The surface this nanobody covers is a largely acidic patch on a DUF6036 family nucleotidyltransferase from Arthrobacter. It takes in the target's N-terminal loop, the helix that follows, and the end of another helix with its adjoining loop.

Target sequence: MAEEFHLDDAMGLLAELGRRLAAEGIHADVHLVGGVAVMLSGSRRRTTRDVDASYAPKEAVEQVAAAMAKDLDLPEDWLNDRARAFIPDGVRWVAVDVGWENAGLKLGRADDESLLAMKMAAERDSDIPDIAFLSSKLEVDDAAEIVAVAYRIYGEDSIPLSGDPDDYLIVAEEALAKARLPEARPPSA

Starting nanobody: QVQLVESGGGLVQAGDSLRLSCAASGRTLLRYAVAWFRQAPGKEREFVAAIKVLSGSTYYADSVRGRFTISKDNAKNTVNLRMNSLKSEDTAIYYCAARNKLGSGFSTDESSYDYWGQGTQVTVSS

Structure prediction before any mutation:
């Protein structure tokens, strides 16, 4: 089985990245998407396979991440920006409040609406639990409104949302059915 | 490929504190989960405490929770066990063990650990 990260593992890797960047006098922005971002939003999702992000400066971040992969025996792509082309123009970033004593890394994540839009655009059965969690947290209980959030964030003519609108509605309806089950509800504040 | 050496054992009185150290060489402990096990005379080896070195997350056996503290020093590549309020029941050989599996939960099963130190004796007199 491929190695999977719990949230604490992913955050530990990001802290070490920041420490190494700081040691080289480098300041980076890392904006999380995907599974780590959903876990930070409060999902009961337990693991993820990688840390999916948009980051700058790209070359410096990737050089340090590659050194970490060798030193810690991690997959070469434990940190990657493969989703960058699918990040919507309308994405909103929120700060991730970390207690680290380093200056090498500023951490953010896609907000809940942006994450919902990205999960909708992916159209994968494996994303239904994340869509259910996010729609419940956002208190969106109408399939057409879930789809409207995706079109609002991406824009009507976006390449990532170029599929059949009826297929997006089917996905949204399945996620709403799942969101009404108790295990999908976000934890109380 | 990682080698572990325990130190800090000795003879102490009940109620005293003692600090064990587990020094690693060969590889950084950052990817490892490190645990302390102990074996009292005539008993099976039992789990004491563990730390995921990268994240700092810890887990304790019920018998030591609140009295023992596991910690790390990444600069020295060591894991430490601070033992407070020692009891005669804490008398044992204490072993440091490492599990090379990032992303796994904690394991109290000694067979899950790949690398072991030689042990250090802790004796708590009444």
């Amino acid at each position: 089985m491929a190695e999977e990260f719990h949230l604490d593992d992913a955050m530990g890797l990001l802290a070490e990245l920041g420490r190494r960047l700081a040691a080289e006098g480098i300041h980076a922005d890392v904006h999380l998407v995907g599974g780590v971002a959903v876990m930070l939003s409060g999902s009961r999702r337990r693991t993820t396979r990688d840390v999916d992000a948009s980051y700058a400066p790209k070359e410096a971040v990737e050089q340090v991440a590659a050194a970490m992969a060798k030193d810690l025996d991690l997959p070469e792509d434990w940190l990657n920006d493969r989703a960058r082309a699918f990040i919507p123009d309308g994405v909103r970033w929120v700060a991730v409040d970390v207690g680290w004593e380093n200056a090498g890394l500023k951490l953010g994540r896609a907000d809940d609406e942006s994450l919902l839009a990205m999960k909708m655009a992916a159209e994968r059965d494996s994303d239904i639990p994340d869509i259910a969690f996010l729609s419940s947290k956002l208190e969106v209980d109408d399939a057409a409104e879930i789809v409207a959030v995706a079109y609002r964030i991406y824009g009507e003519d976006s390449i990532p949302l170029s599929g059949d609108p009826d297929d997006y509605l089917i996905v949204a309806e399945e996620a709403l059915a799942k969101a009404r089950l108790p295990e999908a509800r976000p934890p109380s504040a | 490929q990682v080698q572990l050496v325990e130190s800090g054992g000795g003879l102490v009185q009940a109620g005293d504190s003692l600090r064990l150290s587990c020094a690693a060489s060969g590889r950084t402990l950052l990817r490892y989960a490190v645990a302390w096990f102990r074996q009292a005379p005539g008993k099976e080896r039992e789990f004491v405490a563990a730390i995921k070195v990268l994240s700092g997350s810890t887990y304790y056996a019920d018998s030591v929770r609140g009295r023992f503290t596991i910690s790390k020093d990444n600069a020295k590549n060591t894991v430490n066990l601070r033992m407070n309020s020692l009891k005669s029941e804490d008398t044992a050989i204490y072993y440091c063990a490492a599990r090379n599996k990032l992303g796994s939960g904690f394991s109290t099963d000694e067979s899950s650990y790949d690398y072991w130190g030689q042990g250090t004796q802790v004796t708590v007199s009444s």

Residues are numbered sequentially along each chain, not by an antibody scheme. All structures here are models, and each effect on binding is computed rather than measured.

The nanobody starts with all three binding loops engaged. In CDR1, Leu30 rests on the target's Leu72, and Arg31 forms a salt bridge with Glu3. In CDR2, Lys52 pairs with the target's Asp8 and Asp9, Ser55 and Ser57 hydrogen-bond to Asp8, and Leu54 lies against Gly12 and Leu13. CDR3 runs along the target's N-terminal loop. Each variant edits the running best, initially this design, and is compared with it.

What happens when CDR2 receives L54H and S57I?

Prediction: The pair is predicted to weaken binding greatly, and neither edit is kept. The variant has no reliable pose, so only the old contacts offer clues. Histidine puts a polar ring where Leu54 covered the target's Gly12 and Leu13, and isoleucine lacks the hydroxyl that Ser57 offered Asp8. Either could be responsible.

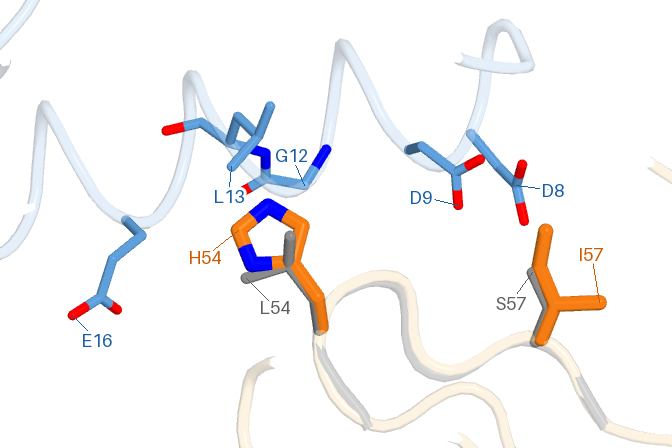
L54H and S57I overlaid on the earlier pose near Asp8, Gly12 and Leu13, with old side chains gray, new ones orange and target residues blue. In every panel, a dashed line is a polar contact in that particular model; the discussion ignores those that don't recur across predictions.

How does the nanobody fare with S55E in CDR2 and G103N in CDR3?

Prediction: The predicted effect is strongly negative, and the starting design stays. No trustworthy pose emerges. Ser55 hydrogen-bonded to the target's Asp8, which a glutamate would probably repel. Asparagine adds bulk where the Gly103 backbone bonded to the target's His6 and Asp9, but its share of the loss is unknown.

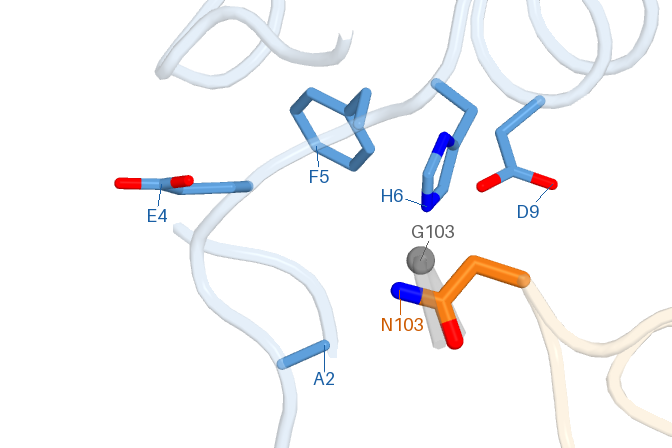
G103N beside the target's Glu4, Phe5, His6 and Asp9.

What do L30R and R31E do in CDR1?

Prediction: Together they are predicted to be very harmful, and both are dropped. The variant cannot be placed with confidence. Arg31 paired with the target's Glu3 and hydrogen-bonded to the backbone of Leu72 and Asp73; glutamate reverses the charge and cannot donate those bonds. Arginine at 30 also puts a charge where leucine made a hydrophobic contact with Leu72.

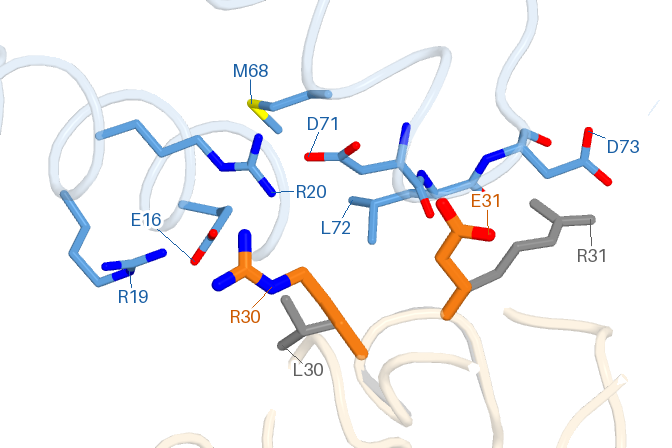
L30R and R31E overlaid on the earlier pose near the target's Asp71, Leu72 and Asp73.

What follows from combining R31F in CDR1 with L54I in CDR2?

Prediction: Binding is predicted to weaken sharply, so the running best is unchanged. The pose is again uncertain. Phenylalanine can supply neither the salt bridge nor the hydrogen bonds of Arg31. Isoleucine keeps position 54 hydrophobic, though its branching may fit differently over the target's Gly12 and Leu13. This variant cannot separate the two effects.

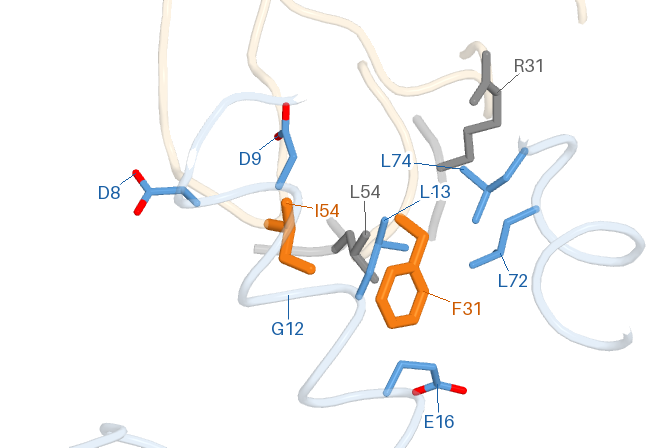
R31F and L54I with the target's Gly12, Leu13, Leu72 and Leu74.

What is the effect of K101A and L102F in CDR3?

Prediction: They are predicted to strengthen binding greatly, and both enter the running best. Lys101 only grazed the target's Glu3, and alanine only grazes Asp9. Leu102 lay against the target's Phe5 and bonded to Glu3 through its backbone. Phe102 gives up that bond but packs against Phe5, Asp9 and Leu74, while neighboring Gly103 gains a backbone-to-backbone hydrogen bond with Glu4. The larger ring plausibly fills a partly hydrophobic site better, although removing the lysine may also contribute.

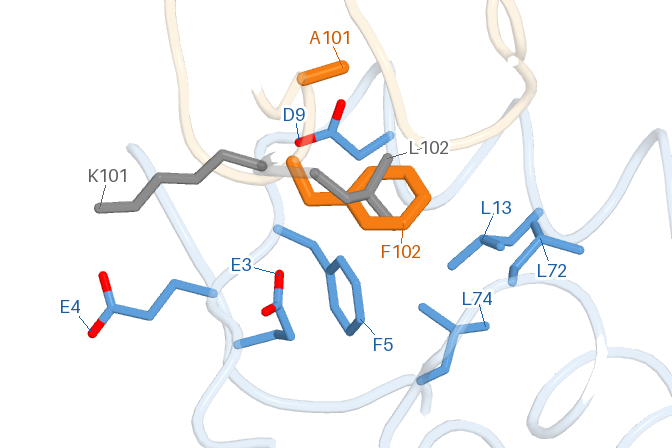
K101A and L102F near the target's Glu3, Phe5, Asp9 and Leu74.

How does this design respond to A101L and G103R?

Prediction: The combination is predicted to be highly deleterious and is discarded. Leu101 merely brushes the target's Asp9, as alanine did. Arg103 loses the backbone bonds that glycine made with Glu4 and Asp9 and hardly reaches Glu3, while the nanobody's Arg31 gains packing against Leu72 and Asp73. The added bulk may unseat CDR3, even though a positive charge would seem to suit this acidic surface.

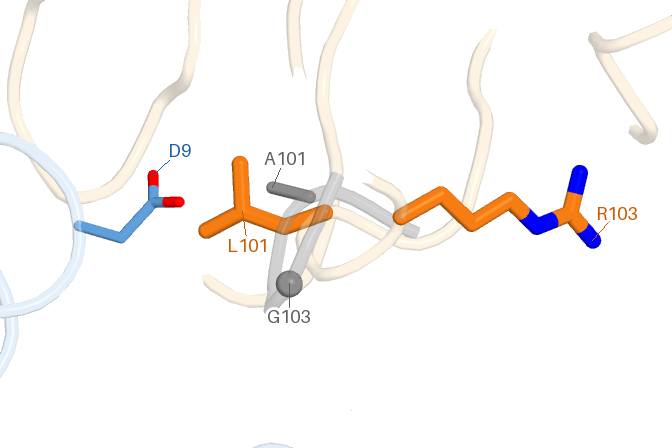
A101L and G103R near the target's Asp9, with the old binder overlaid on the new pose.

What comes of T28N and L30I in CDR1?

Prediction: A large weakening of binding is predicted, and neither is carried forward. Thr28 touched the target's Asp71 only lightly, and asparagine makes no lasting contact. Ile30 still packs against Leu72. These small differences do not explain so large an effect.

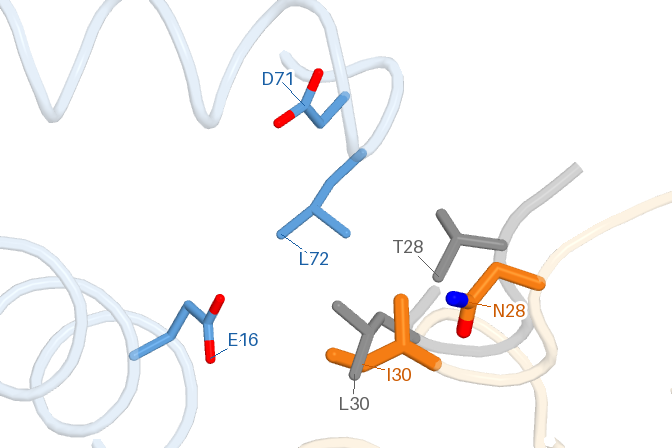
T28N and L30I near the target's Glu16, Asp71 and Leu72.

What if L30Y in CDR1 is paired with S55M in CDR2?

Prediction: The predicted effect is heavily negative, leaving the running best in place. Tyr30 still rests on the target's Leu72. Met55 lies against Asp8 and Gly12, without serine's hydrogen bond. Elsewhere, the nanobody's Gly103 gains a backbone bond to His6, but Lys52 loses its salt bridge to Asp9 and Ser57 its bond to Asp8. The larger side chains may shift CDR2 away from its polar partners.

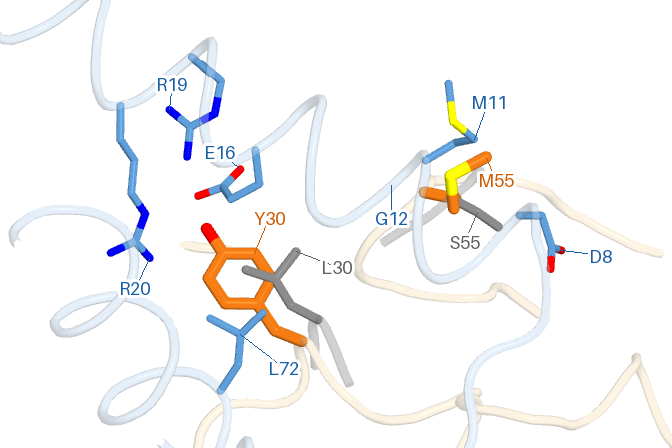
L30Y and S55M with the target's Asp8, Gly12, Glu16 and Leu72.

What does S57T do by itself in CDR2?

Prediction: It is predicted to be neutral, and serine stays. Threonine keeps a hydroxyl and the hydrogen bond to the target's Asp8, and the nanobody's Lys52 gains packing against that same residue. There appears to be room for the extra methyl group.

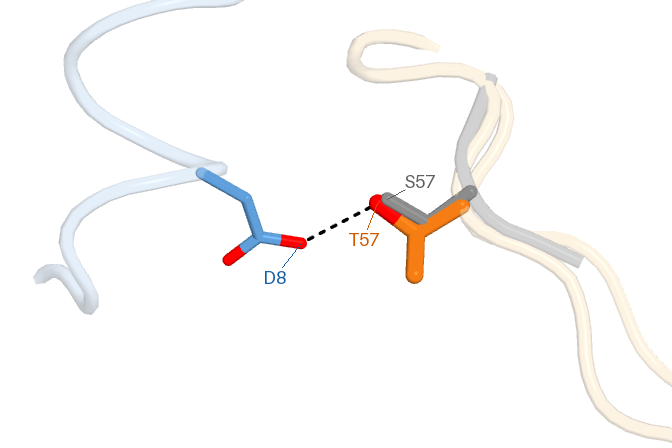
S57T beside the target's Asp8.

And the neighboring edit, G56D?

Prediction: This is predicted to be harmless but no improvement, so it is not adopted. Neither glycine nor aspartate holds a contact with the target, which probably explains why a negative charge is tolerated here.

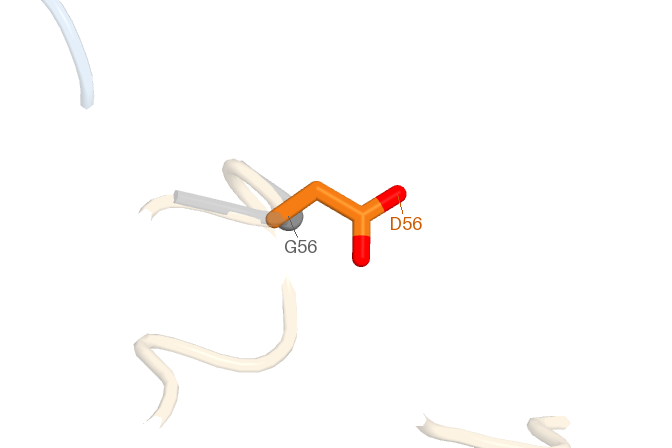
G56D, with no target residue close enough to be drawn.

How do L30I in CDR1 and S104Q in CDR3 fare together?

Prediction: They are predicted to weaken binding and are set aside. Ile30 keeps the packing against the target's Leu72, and Gln104 keeps serine's backbone hydrogen bond to His6, so the contacts offer no explanation. L30I has now appeared in two variants with negative predictions, which makes its shape a suspect, though each had another edit.

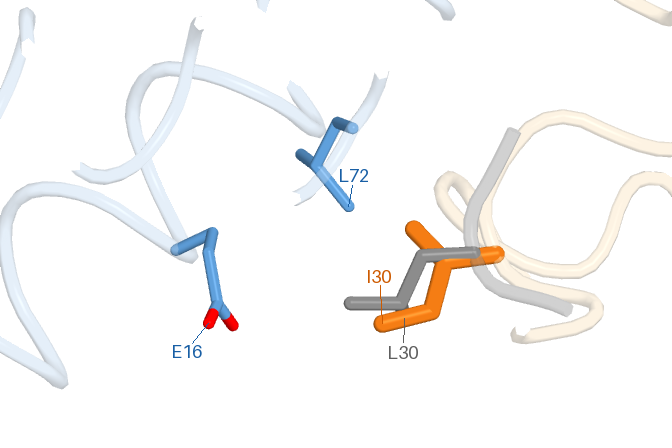
L30I near the target's Glu16 and Leu72.

What is the outcome of G103D alone?

Prediction: Predicted binding is essentially unchanged, and glycine is retained. Asp103 loses the backbone bonds to the target's Glu4 and Asp9 and only skims Glu4. However, the nanobody's Phe102 takes over the backbone bond with Glu4, and Arg31 gains packing against Asp73. The loop seems able to compensate, so the earlier variants with asparagine or arginine here do not show that glycine is essential.

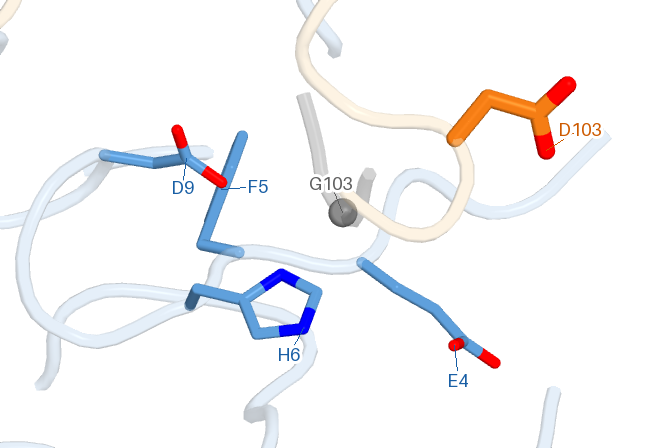
G103D beside the target's Glu4, Phe5, His6 and Asp9.

What does R31F do on its own?

Prediction: It is predicted to be severely deleterious, and arginine stays. No dependable pose is found. Phenylalanine cannot reproduce the salt bridge to the target's Glu3 or the hydrogen bonds to the backbone of Leu72 and Asp73, which suggests that these anchor the nanobody. R31F could therefore account for the earlier result with L54I, leaving the effect of that isoleucine unknown.

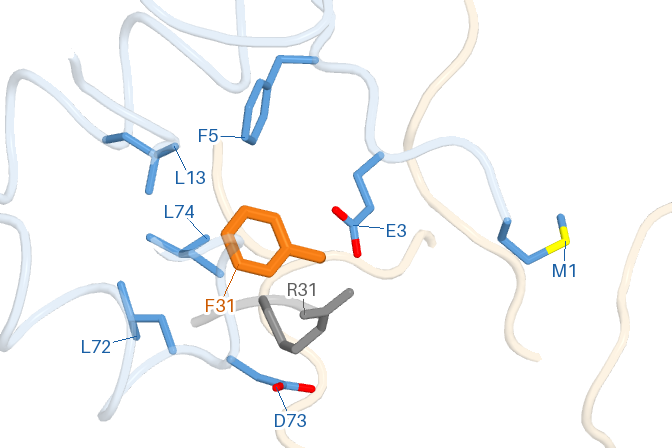
R31F among the target's Glu3, Phe5, Leu72, Asp73 and Leu74.

What results from S57N in CDR2 with N100K in CDR3?

Prediction: The pair is predicted to be harmful and is not kept. Asn57 preserves the hydrogen bond to the target's Asp8. Lys100 forms a salt bridge with Asp73, where asparagine had only brushed Glu3, and the nanobody's Phe102 adds packing against Leu13. The contacts look favorable and do not explain the result: a new salt bridge does not guarantee a better prediction.

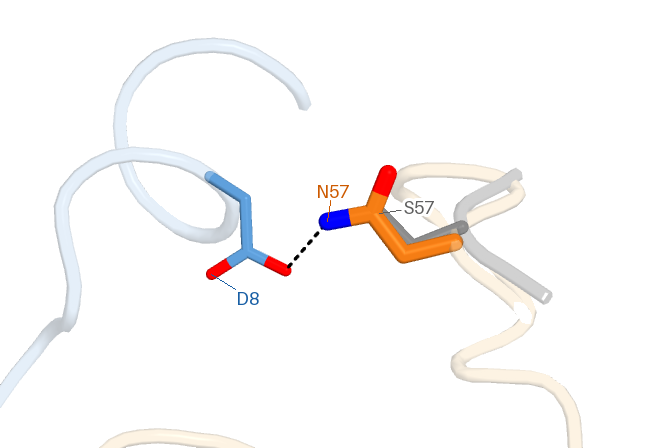
S57N beside the target's Asp8.

How does G105D in CDR3 affect the design?

Prediction: It is predicted to be beneficial and joins the running best. Gly105 scarcely touched the target's His6, whereas aspartate forms a salt bridge with Arg46, a basic loop residue beside this acidic patch. The new charge pair is the likely source of the gain.

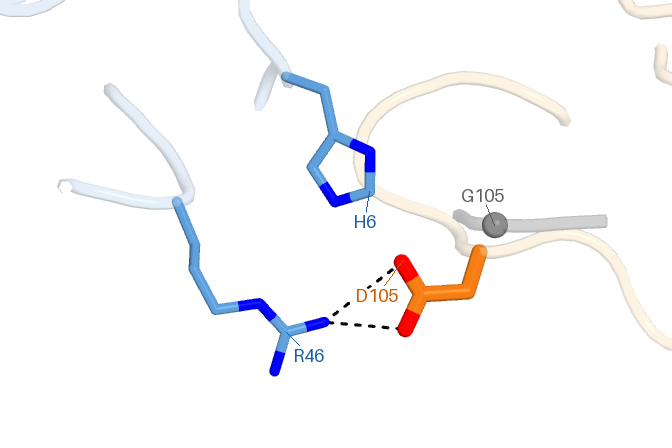
G105D with the target's His6 and Arg46.

What happens with D105Q at the same position?

Prediction: The predicted effect is negative, so aspartate remains. Glutamine is polar but uncharged, and it trades the salt bridge for glancing contact with the target's His6 and Arg46. With both glycine and glutamine behind aspartate, the negative charge appears to be what matters.

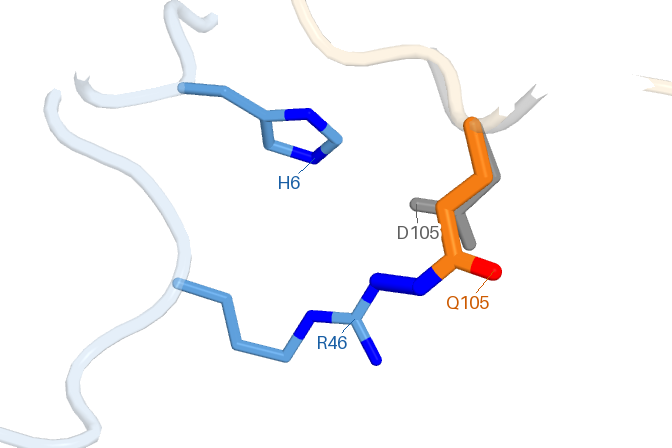
D105Q with the target's His6 and Arg46.

What does S55A do in CDR2?

Prediction: It is predicted to be neutral, and serine is kept. Alanine loses the hydrogen bond to the target's Asp8 but still packs against it, so the hydroxyl seems dispensable. If position 55 contributed to the earlier results with glutamate and methionine, size or charge is a likelier cause than the missing bond.

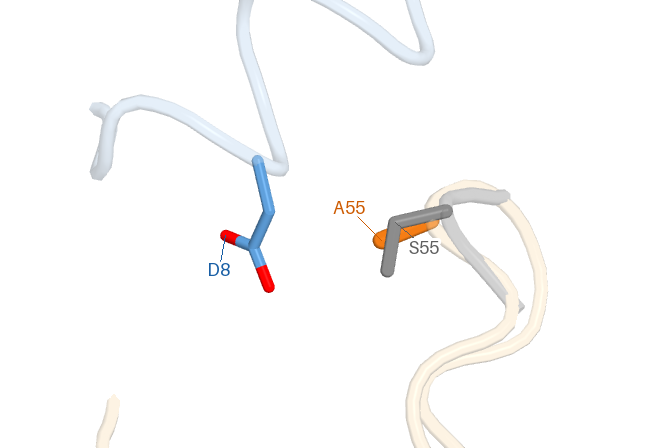
S55A beside the target's Asp8.

The best design overall carries K101A, L102F and G105D, all in CDR3. Its interface is modelled with confidence, and it is predicted to bind much more strongly than the starting nanobody.

Final nanobody: QVQLVESGGGLVQAGDSLRLSCAASGRTLLRYAVAWFRQAPGKEREFVAAIKVLSGSTYYADSVRGRFTISKDNAKNTVNLRMNSLKSEDTAIYYCAARNAFGSDFSTDESSYDYWGQGTQVTVSS

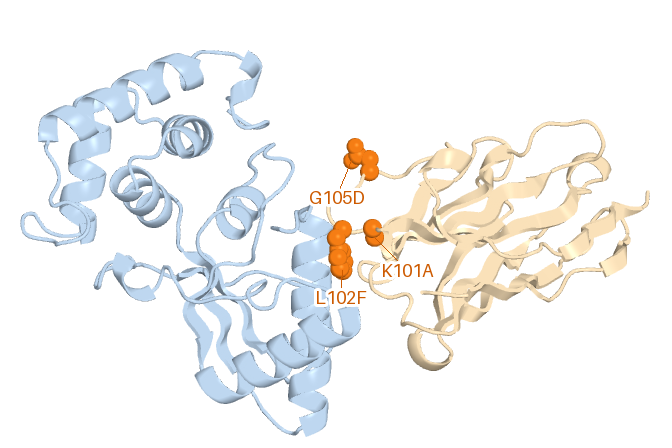
The whole final complex, with the target pale blue, the binder pale orange and the side chains that differ from the start as orange spheres.

Against this target, the predictions favor arginine at binder position 31, bridging to Glu3 and bonding to the backbone of Leu72 and Asp73, and aspartate at 105, facing Arg46. Single edits support both. They also favor phenylalanine at 102, against the target's Phe5 and Leu74, together with alanine at 101, while the backbone of 103 and 104 bonds to the N-terminal loop.

Around the target's Asp8 and Asp9, the favored design keeps Lys52, whose role was never tested directly, with a small residue at 55 and serine or threonine at 57. Leucines at 30 and 54 cover the target's Leu72 and its Gly12 and Leu13, respectively, although these were only edited in pairs.

The predictions argue most clearly against losing the arginine at 31 or the negative charge at 105. More tentatively, they disfavor replacing either leucine or placing long side chains at 55 and 103. Charge appears to help only where it suits the local partner: aspartate is predicted to be beneficial next to Arg46, even on a surface that is mostly acidic.